The target is a bacterial ABM domain-containing protein: MFAVIYRWQVVPGLEAQFEAGWRRGTERIAAEFGGWGSRLHKMGEGVFVAYAQWPDEDTWKKAMETRMHHSDDEARQQYLAAIVPGTFETLAKGEAVADLLELRRP

The starting nanobody, numbered sequentially along its chain: QVQLVETGGGLVQPGGSLRLSCTASGFNFKDSNMNWVRQAPGKGLEWLSGIFVGDGTAYYADSVKGRFTISRDNAKNTLYLQMNSLQPDDTAVYFCAKYDFDSPSAFFSNEGIIWGQGTQVTVSS

Predicted starting complex, target first:
Amino acid sequence: MFAVIYRWQVVPGLEAQFEAGWRRGTERIAAEFGGWGSRLHKMGEGVFVAYAQWPDEDTWKKAMETRMHHSDDEARQQYLAAIVPGTFETLAKGEAVADLLELRRP
Amino acid sequence: QVQLVETGGGLVQPGGSLRLSCTASGFNFKDSNMNWVRQAPGKGLEWLSGIFVGDGTAYYADSVKGRFTISRDNAKNTLYLQMNSLQPDDTAVYFCAKYDFDSPSAFFSNEGIIWGQGTQVTVSS
Repeated sequence: MFAVIYRWQVVPGLEAQFEAGWRRGTERIAAEFGGWGSRLHKMGEGVFVAYAQWPDEDTWKKAMETRMHHSDDEARQQYLAAIVPGTFETLAKGEAVADLLELRRP
Repeated sequence: QVQLVETGGGLVQPGGSLRLSCTASGFNFKDSNMNWVRQAPGKGLEWLSGIFVGDGTAYYADSVKGRFTISRDNAKNTLYLQMNSLQPDDTAVYFCAKYDFDSPSAFFSNEGIIWGQGTQVTVSS
């Protein structure tokens, strides 16, 4: 299992719009690129961080060749319109060497 | 063909005001979200304000809220930034910017951003 951590800054007041577009886009990324899911965290001061899981690094690298450009144009426009330009970062990436996470029940 | 050209910069004393303009061409201006960003000497880019399509809602960074006002004139394809109560810390090159939604890499990159060439604002006594 390969994990990646992403960061964006969101325009103040557009957090709900970002979250909605991110949710739809993330579902398309899992379907189109083979990701194993993601969790979005609101960090305060407009910062959002996502933890994402992948089968392996090569699967993630292949998805990143197109920067995960999925086919849902509306979702992509919706969340991009909420992002402060130039603020995307990959904060961290790596292989899992131990896994003690418990699945959160709905 | 997409172009953004900033004008209206200059030298101003502390406490002064300037109005910046950004003239747009090569795209449908009225249907685009527009932003102002600045870069101080030796520093990174700082987002200042954005104005959105639809209701035209404007958003501001805390550092400029109450001093700066973003506006647009869709008939003239022009974005404005009214800057009041300028201080030496506001010295920077000011850019207007937009996302290019036709860029294939905009989702997980910064590659889909179009910038103007910038206009210098210098606040000095």

All structures and effects on binding here are computed predictions, presumably reasonable but not measured.

## Mutant 1: positions 101 and 108

Two edits are made to the binder: Phe101 to Tyr and Phe108 to Tyr. The predicted outcome is improved binding, and both are carried forward. Tyr108 stays among the target's Tyr6, Trp8, Ile29, Met68 and Phe88, trading Met64 and Arg67 for Tyr79, so this largely nonpolar pocket apparently has room for a hydroxyl. Tyr101 keeps target Leu80 and shifts from Gln77 to Ala81.

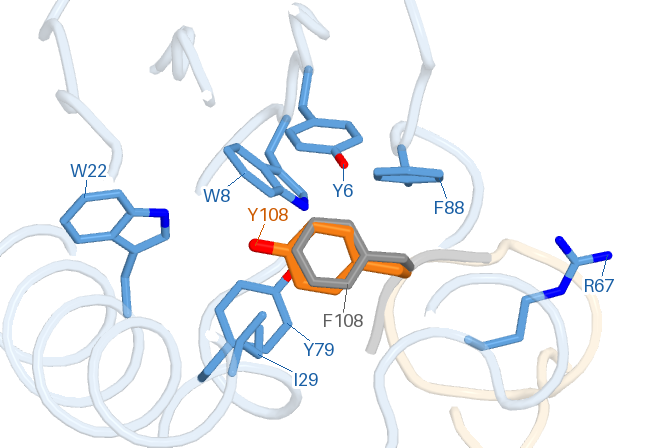
Phe108 (gray) to Tyr (orange), with target residues in blue, including Tyr6, Trp8, Tyr79 and Phe88. Dashes in these pictures mark polar contacts in a single prediction; a bond that most other predictions lack is treated as absent in the text.

## Mutant 2: positions 99 and 110

Tyr99 to Pro with Asn110 to Tyr is expected to weaken the complex greatly. No reliable bound structure emerges. The edits may cost both Tyr99's packing against target Leu80, Ile83 and Pro85 and Asn110's hydrogen bonds to the target backbone at Gly86 and Phe88.

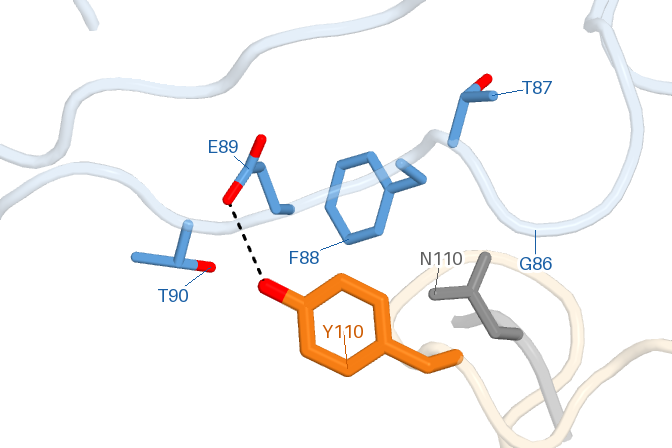
Asn110 to Tyr, with target Gly86, Thr87 and Phe88.

## Mutant 3: positions 52 and 113

Modelled with the target, the mutant carrying Phe52 to Ile and Ile113 to Tyr seems a weaker binder. Ile52 still meets target Leu14, and Tyr113 keeps target Pro85 while adding a hydrogen bond to the Leu80 backbone. Losses nearby may outweigh that bond: binder Tyr59 leaves target Leu14, and binder Tyr101 leaves target Leu80.

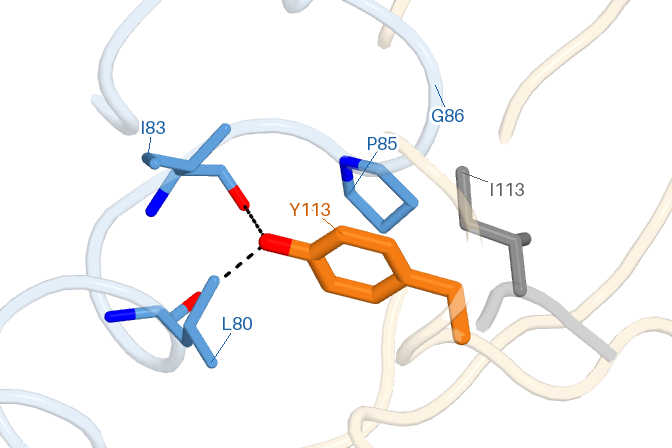
Ile113 to Tyr, with target Leu80, Ile83 and Pro85.

## Mutant 4: positions 103 and 106

There is reason to expect that Ser103 to Thr with Ala106 to Glu leaves binding about the same, and neither is kept. Position 103 contributes little contact either way. Where alanine grazes target Leu80, Glu106 makes a salt bridge with target Arg76 and hydrogen bonds to His69 and Tyr79. The cost of desolvating a charge, or the rearranged contacts of binder Phe107, may cancel the gain.

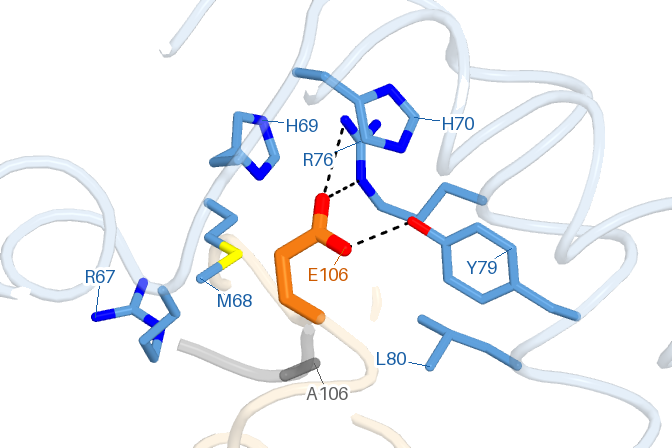
Ala106 to Glu, with target His69, Arg76 and Tyr79.

## Mutant 5: positions 35 and 111

Against the best design so far, Asn35 to Phe with Glu111 to His sharply lowers predicted affinity. The binder cannot be placed with confidence. Phenylalanine may crowd target Pro85, which Asn35 touches, and a mostly neutral histidine would poorly replace Glu111 in its salt bridge with target Arg67.

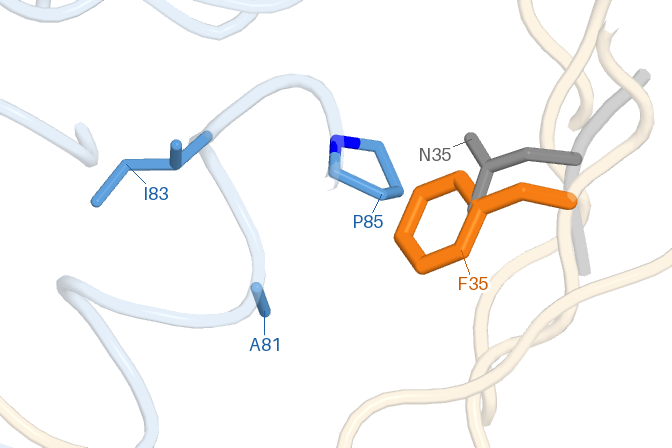
Asn35 to Phe, with target Ala81, Ile83 and Pro85.

## Mutant 6: positions 33 and 101

The binder receives Asn33 to Leu and Tyr101 to Phe. Predicted binding is essentially unchanged, and neither edit is kept. Leu33 rests on target Ala81, which asparagine only brushes, while Phe101 retains target Leu80 and Ala81 and adds Gln77. The hydroxyl at 101 appears dispensable here, unless the edits offset each other.

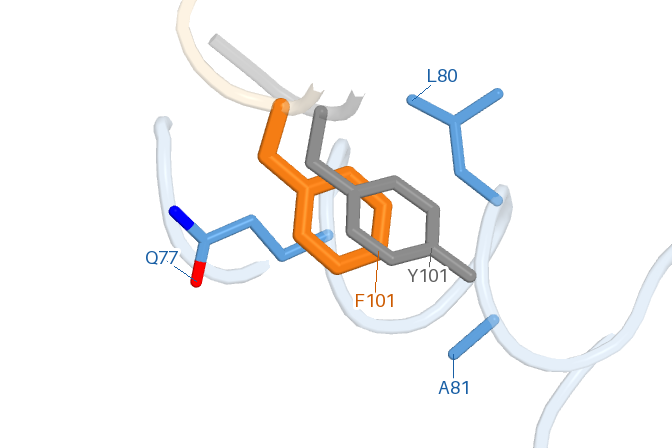
Tyr101 to Phe, with target Gln77, Leu80 and Ala81.

## Mutant 7: positions 108 and 113

Tyr108 to Trp with Ile113 to His is expected to weaken the complex severely. The bound arrangement is uncertain, but tryptophan may be too large for the pocket Tyr108 fills, and histidine may suit target Pro85 less well than nonpolar isoleucine does.

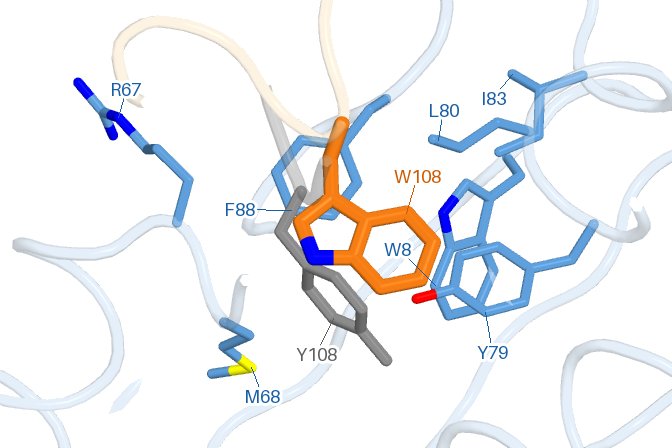
Tyr108 to Trp, with target Trp8, Met68, Tyr79 and Phe88.

## Mutant 8: positions 99 and 110

As modelled, the mutant with Tyr99 to Leu and Asn110 to Thr seems a much weaker binder, with no dependable placement. Threonine is polar but shorter than asparagine and may miss the target backbone, while leucine offers target Pro85 no ring.

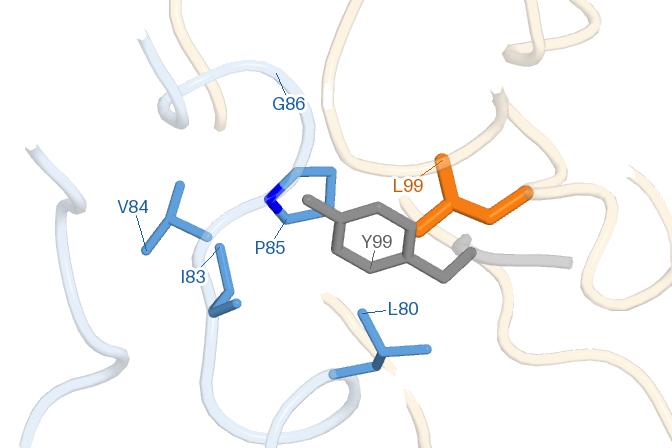
Tyr99 to Leu, with target Leu80, Ile83 and Pro85.

## Mutant 9: positions 28 and 108

There is reason to expect that Asn28 to Ala with Tyr108 to Phe makes binding weaker. Phe108 gives up target Tyr79 and returns to Met64 and Arg67, while binder Phe107 swaps target Met68, His70 and Arg76 for Trp8 and Phe18. Since position 28 makes no lasting contact in either form, the missing hydroxyl is the likelier cause.

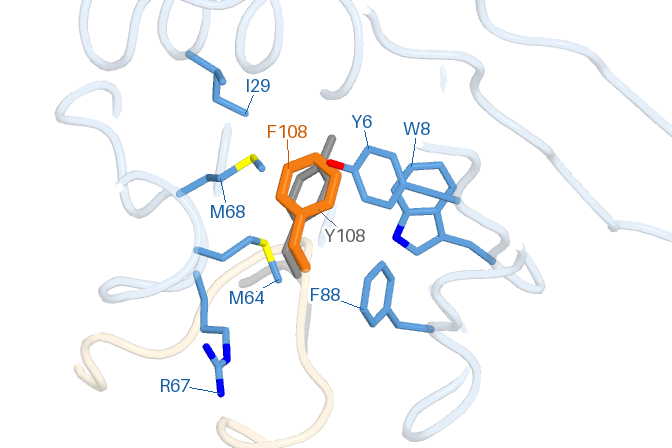
Tyr108 to Phe, with target Trp8, Met64, Arg67 and Phe88.

## Mutant 10: positions 99 and 110

Relative to the best design so far, Tyr99 to His with Asn110 to Met greatly lowers computed affinity. No trustworthy complex results. Methionine cannot reproduce asparagine's hydrogen bonds to the target backbone, though the smaller ring at 99 may also contribute.

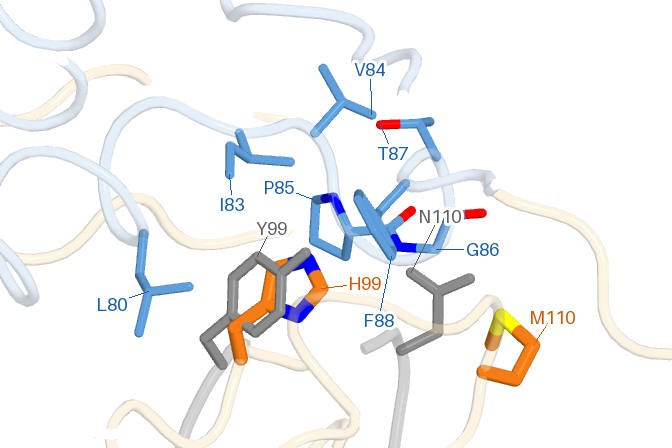
Tyr99 to His and Asn110 to Met, with target Leu80, Pro85, Gly86 and Phe88.

## Mutant 11: positions 99 and 107

The edits are Tyr99 to Glu and Phe107 to Tyr. Predicted binding improves, and both are carried forward. Tyr107 preserves the ring's contacts with target Met68, His70, Arg76, Tyr79 and Leu80 and adds a hydrogen bond to His70. That bond plausibly explains the gain, because Glu99 only skims target Leu80, Ile83 and Pro85, against which tyrosine packs.

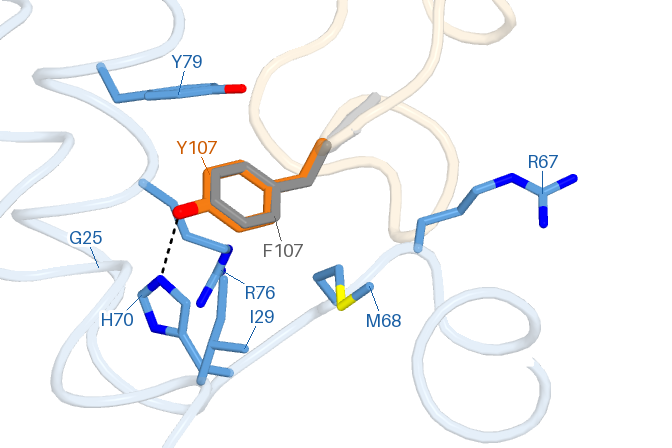
Phe107 to Tyr, with target Met68, His70, Arg76 and Tyr79.

## Mutant 12: positions 99 and 113

Glu99 to Asp with Ile113 to Asn is expected to weaken the complex greatly, and the binder finds no convincing position. As Glu99 makes little contact anyway, losing isoleucine's nonpolar surface against target Pro85 may matter more.

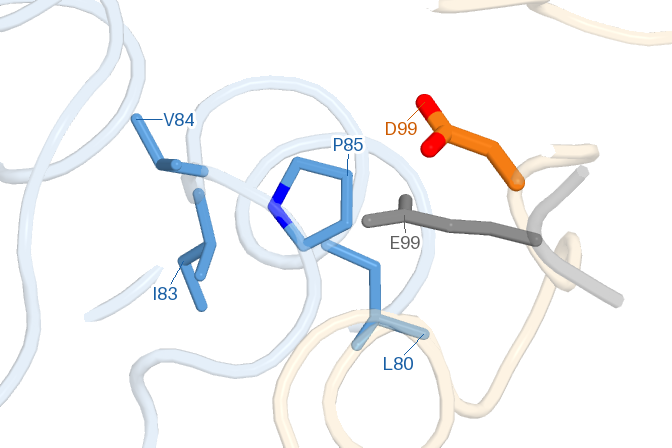
Glu99 to Asp, overlaid on the earlier design's pose, with target Leu80, Ile83 and Pro85.

## Mutant 13: positions 107 and 108

The modelled mutant with Tyr107 to Trp and Tyr108 to Val appears a far weaker binder. Its contacts cannot be read reliably. Tryptophan lacks the hydroxyl that bonds to target His70, and valine is probably too small to fill Tyr108's pocket.

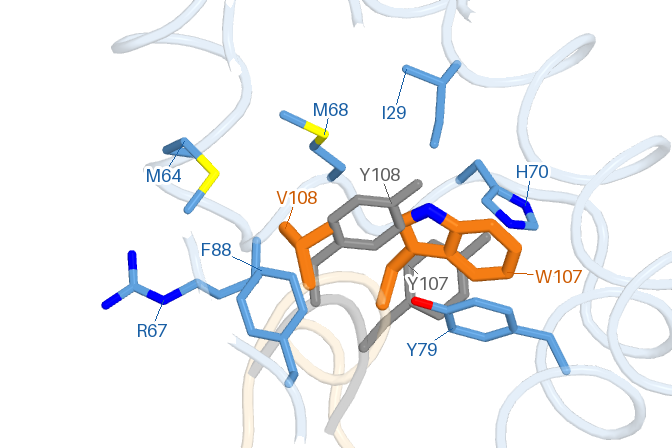
Tyr107 to Trp and Tyr108 to Val, with target Ile29, Met68, His70 and Phe88.

## Mutant 14: positions 33 and 99

There is reason to expect that Asn33 to Phe with Glu99 to Tyr makes binding much stronger, and both are carried forward. Where asparagine scarcely reaches target Ala81, Phe33 spans the target's Val11, Leu14 and Ala81. Tyr99 recovers its packing against target Leu80, Ile83 and Pro85. Each edit covers nonpolar surface with a ring, so both may contribute.

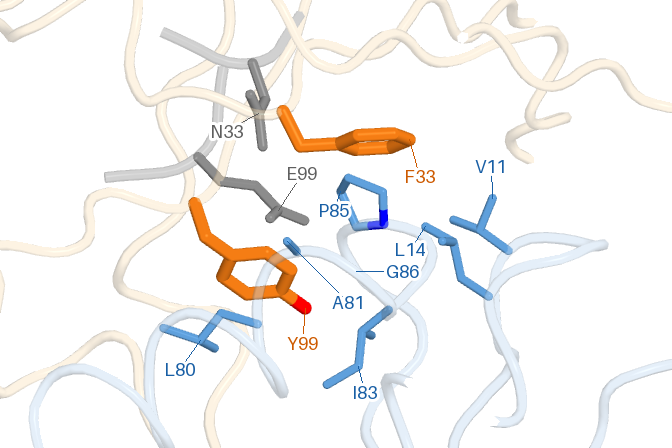
Asn33 to Phe and Glu99 to Tyr, with target Val11, Leu14, Ala81 and Pro85.

## Mutant 15: positions 52 and 113

With the best design so far as baseline, Phe52 to Met with Ile113 to Pro steeply lowers predicted affinity. The new residues still touch target Leu14 and Pro85, respectively, but binder Phe33 loses target Val11 and Leu14. Phe52 may help hold Phe33 in place, and proline may distort the binder's backbone.

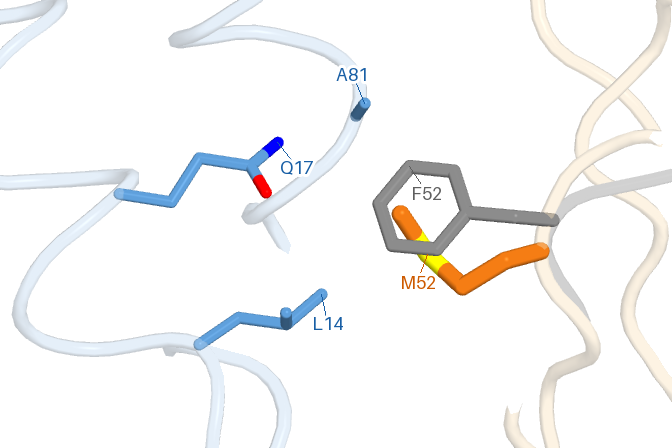
Phe52 to Met, with target Leu14, Gln17 and Ala81.

## Mutant 16: positions 59 and 101

The binder takes Tyr59 to Arg and Tyr101 to Phe. The predicted outcome is a large decline in binding. Arg59 keeps target Leu14 but loses Val11 and Gly13, and binder Phe33 again parts from target Val11 and Leu14. Since Phe101 is tolerated in mutant 6, the charged arginine on a nonpolar patch is the likelier cause.

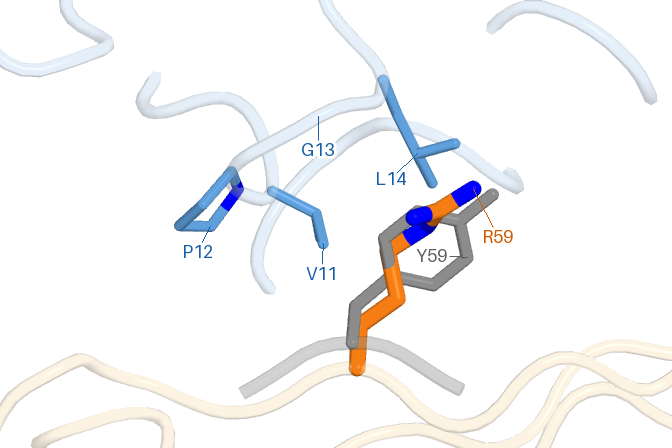
Tyr59 to Arg, with target Val11, Gly13 and Leu14.

## Mutant 17: positions 101 and 113

Tyr101 to Trp with Ile113 to Thr is expected to leave the complex far weaker. Trp101 adds target Ala81 to Gln77 and Leu80, Thr113 still meets target Pro85, and binder Tyr107 loses target Ile29. These small shifts do not explain so large a decline.

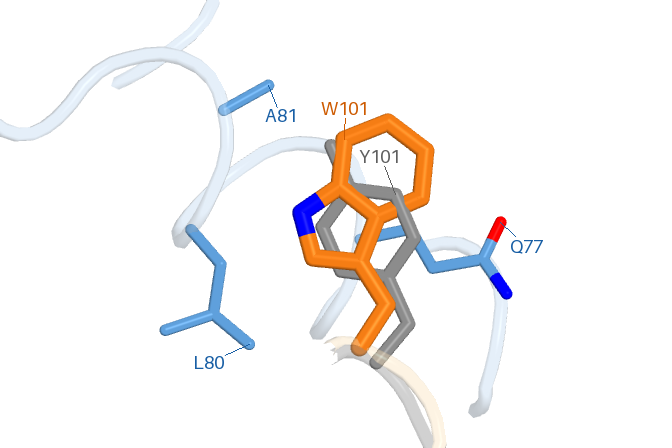
Tyr101 to Trp, with target Gln77, Leu80 and Ala81.

## Mutant 18: positions 33 and 99

Modelled in the complex, the mutant with Phe33 to Leu and Tyr99 to Leu seems a much weaker binder. Leu33 loses target Val11 and Leu14 and hardly reaches Ala81, while Leu99 retains only target Leu80. Nonpolar character without the rings' reach appears insufficient.

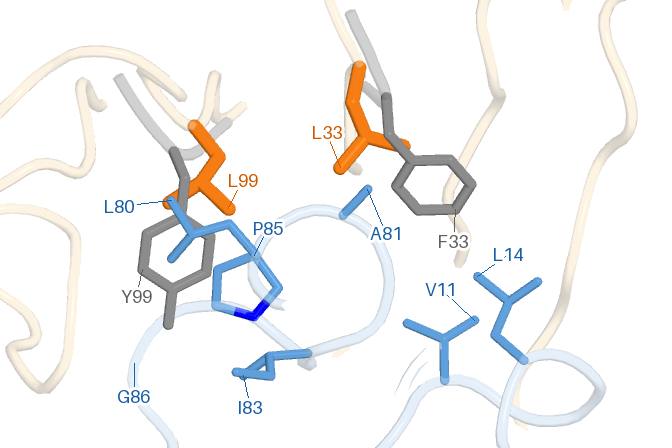
Phe33 to Leu and Tyr99 to Leu, with target Val11, Leu14, Leu80 and Pro85.

## Mutant 19: positions 103 and 108

There is reason to expect that Ser103 to Arg with Tyr108 to His makes binding far weaker. Arg103, like serine, merely grazes target His69. His108 keeps target Met68 and Phe88 but loses Tyr6, Trp8, Ile29 and Tyr79, suggesting that the smaller, more polar ring underfills the pocket.

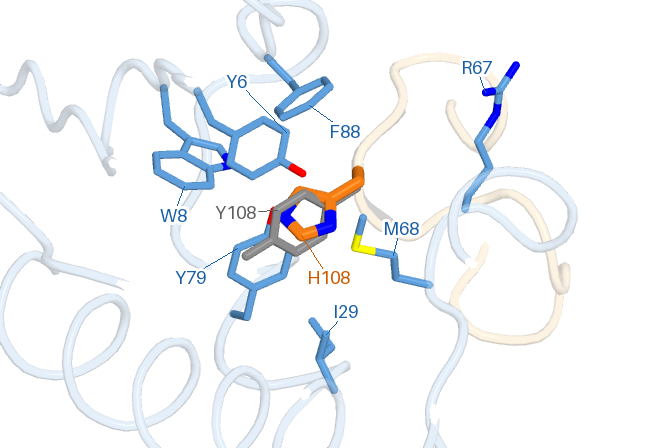
Tyr108 to His, with target Tyr6, Trp8, Met68 and Phe88.

## The resulting design

Mutant 14 is the best overall and is predicted to bind far better than the start, from which it differs by Phe33, Tyr101, Tyr107 and Tyr108.

Its sequence: QVQLVETGGGLVQPGGSLRLSCTASGFNFKDSFMNWVRQAPGKGLEWLSGIFVGDGTAYYADSVKGRFTISRDNAKNTLYLQMNSLQPDDTAVYFCAKYDYDSPSAYYSNEGIIWGQGTQVTVSS

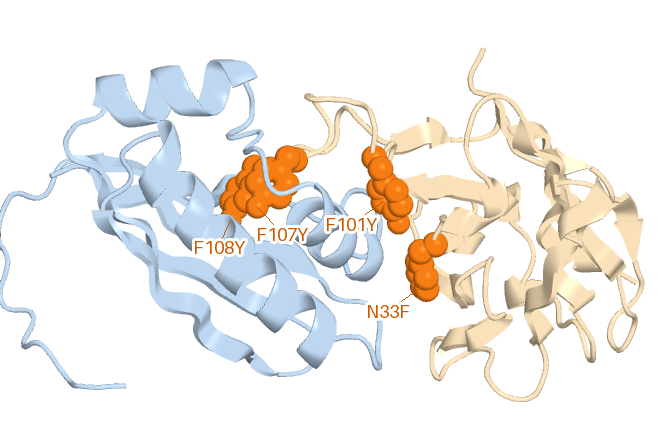
The whole final complex, with the target pale blue, the binder pale orange and side chains that differ from the start as orange spheres.

## What the target wants

The predictions favor aromatic side chains sized to the target's nonpolar surfaces, although paired edits make individual credit an inference. On the binder, tyrosine suits position 108, in the pocket around target Trp8 and Phe88, and position 107, where it bonds to target His70. Binder Phe33, Phe52 and Tyr59 cover the patch around target Leu14. Binder Tyr99 lies against target Leu80, Ile83 and Pro85, though glutamate is tolerated there alongside the Tyr107 edit. Position 101 appears to accept tyrosine or phenylalanine.

The predictions also favor keeping binder Ile113 and Asn35 against target Pro85, Asn110 bonded to the target backbone, and Glu111 paired with target Arg67, since every mutant altering one of them fares worse. They discourage much larger or smaller residues at 108, arginine at 59, and trading the interface rings for aliphatic chains. Added polar contacts alone, as with binder Glu106 or Tyr113, do not ensure stronger predicted binding.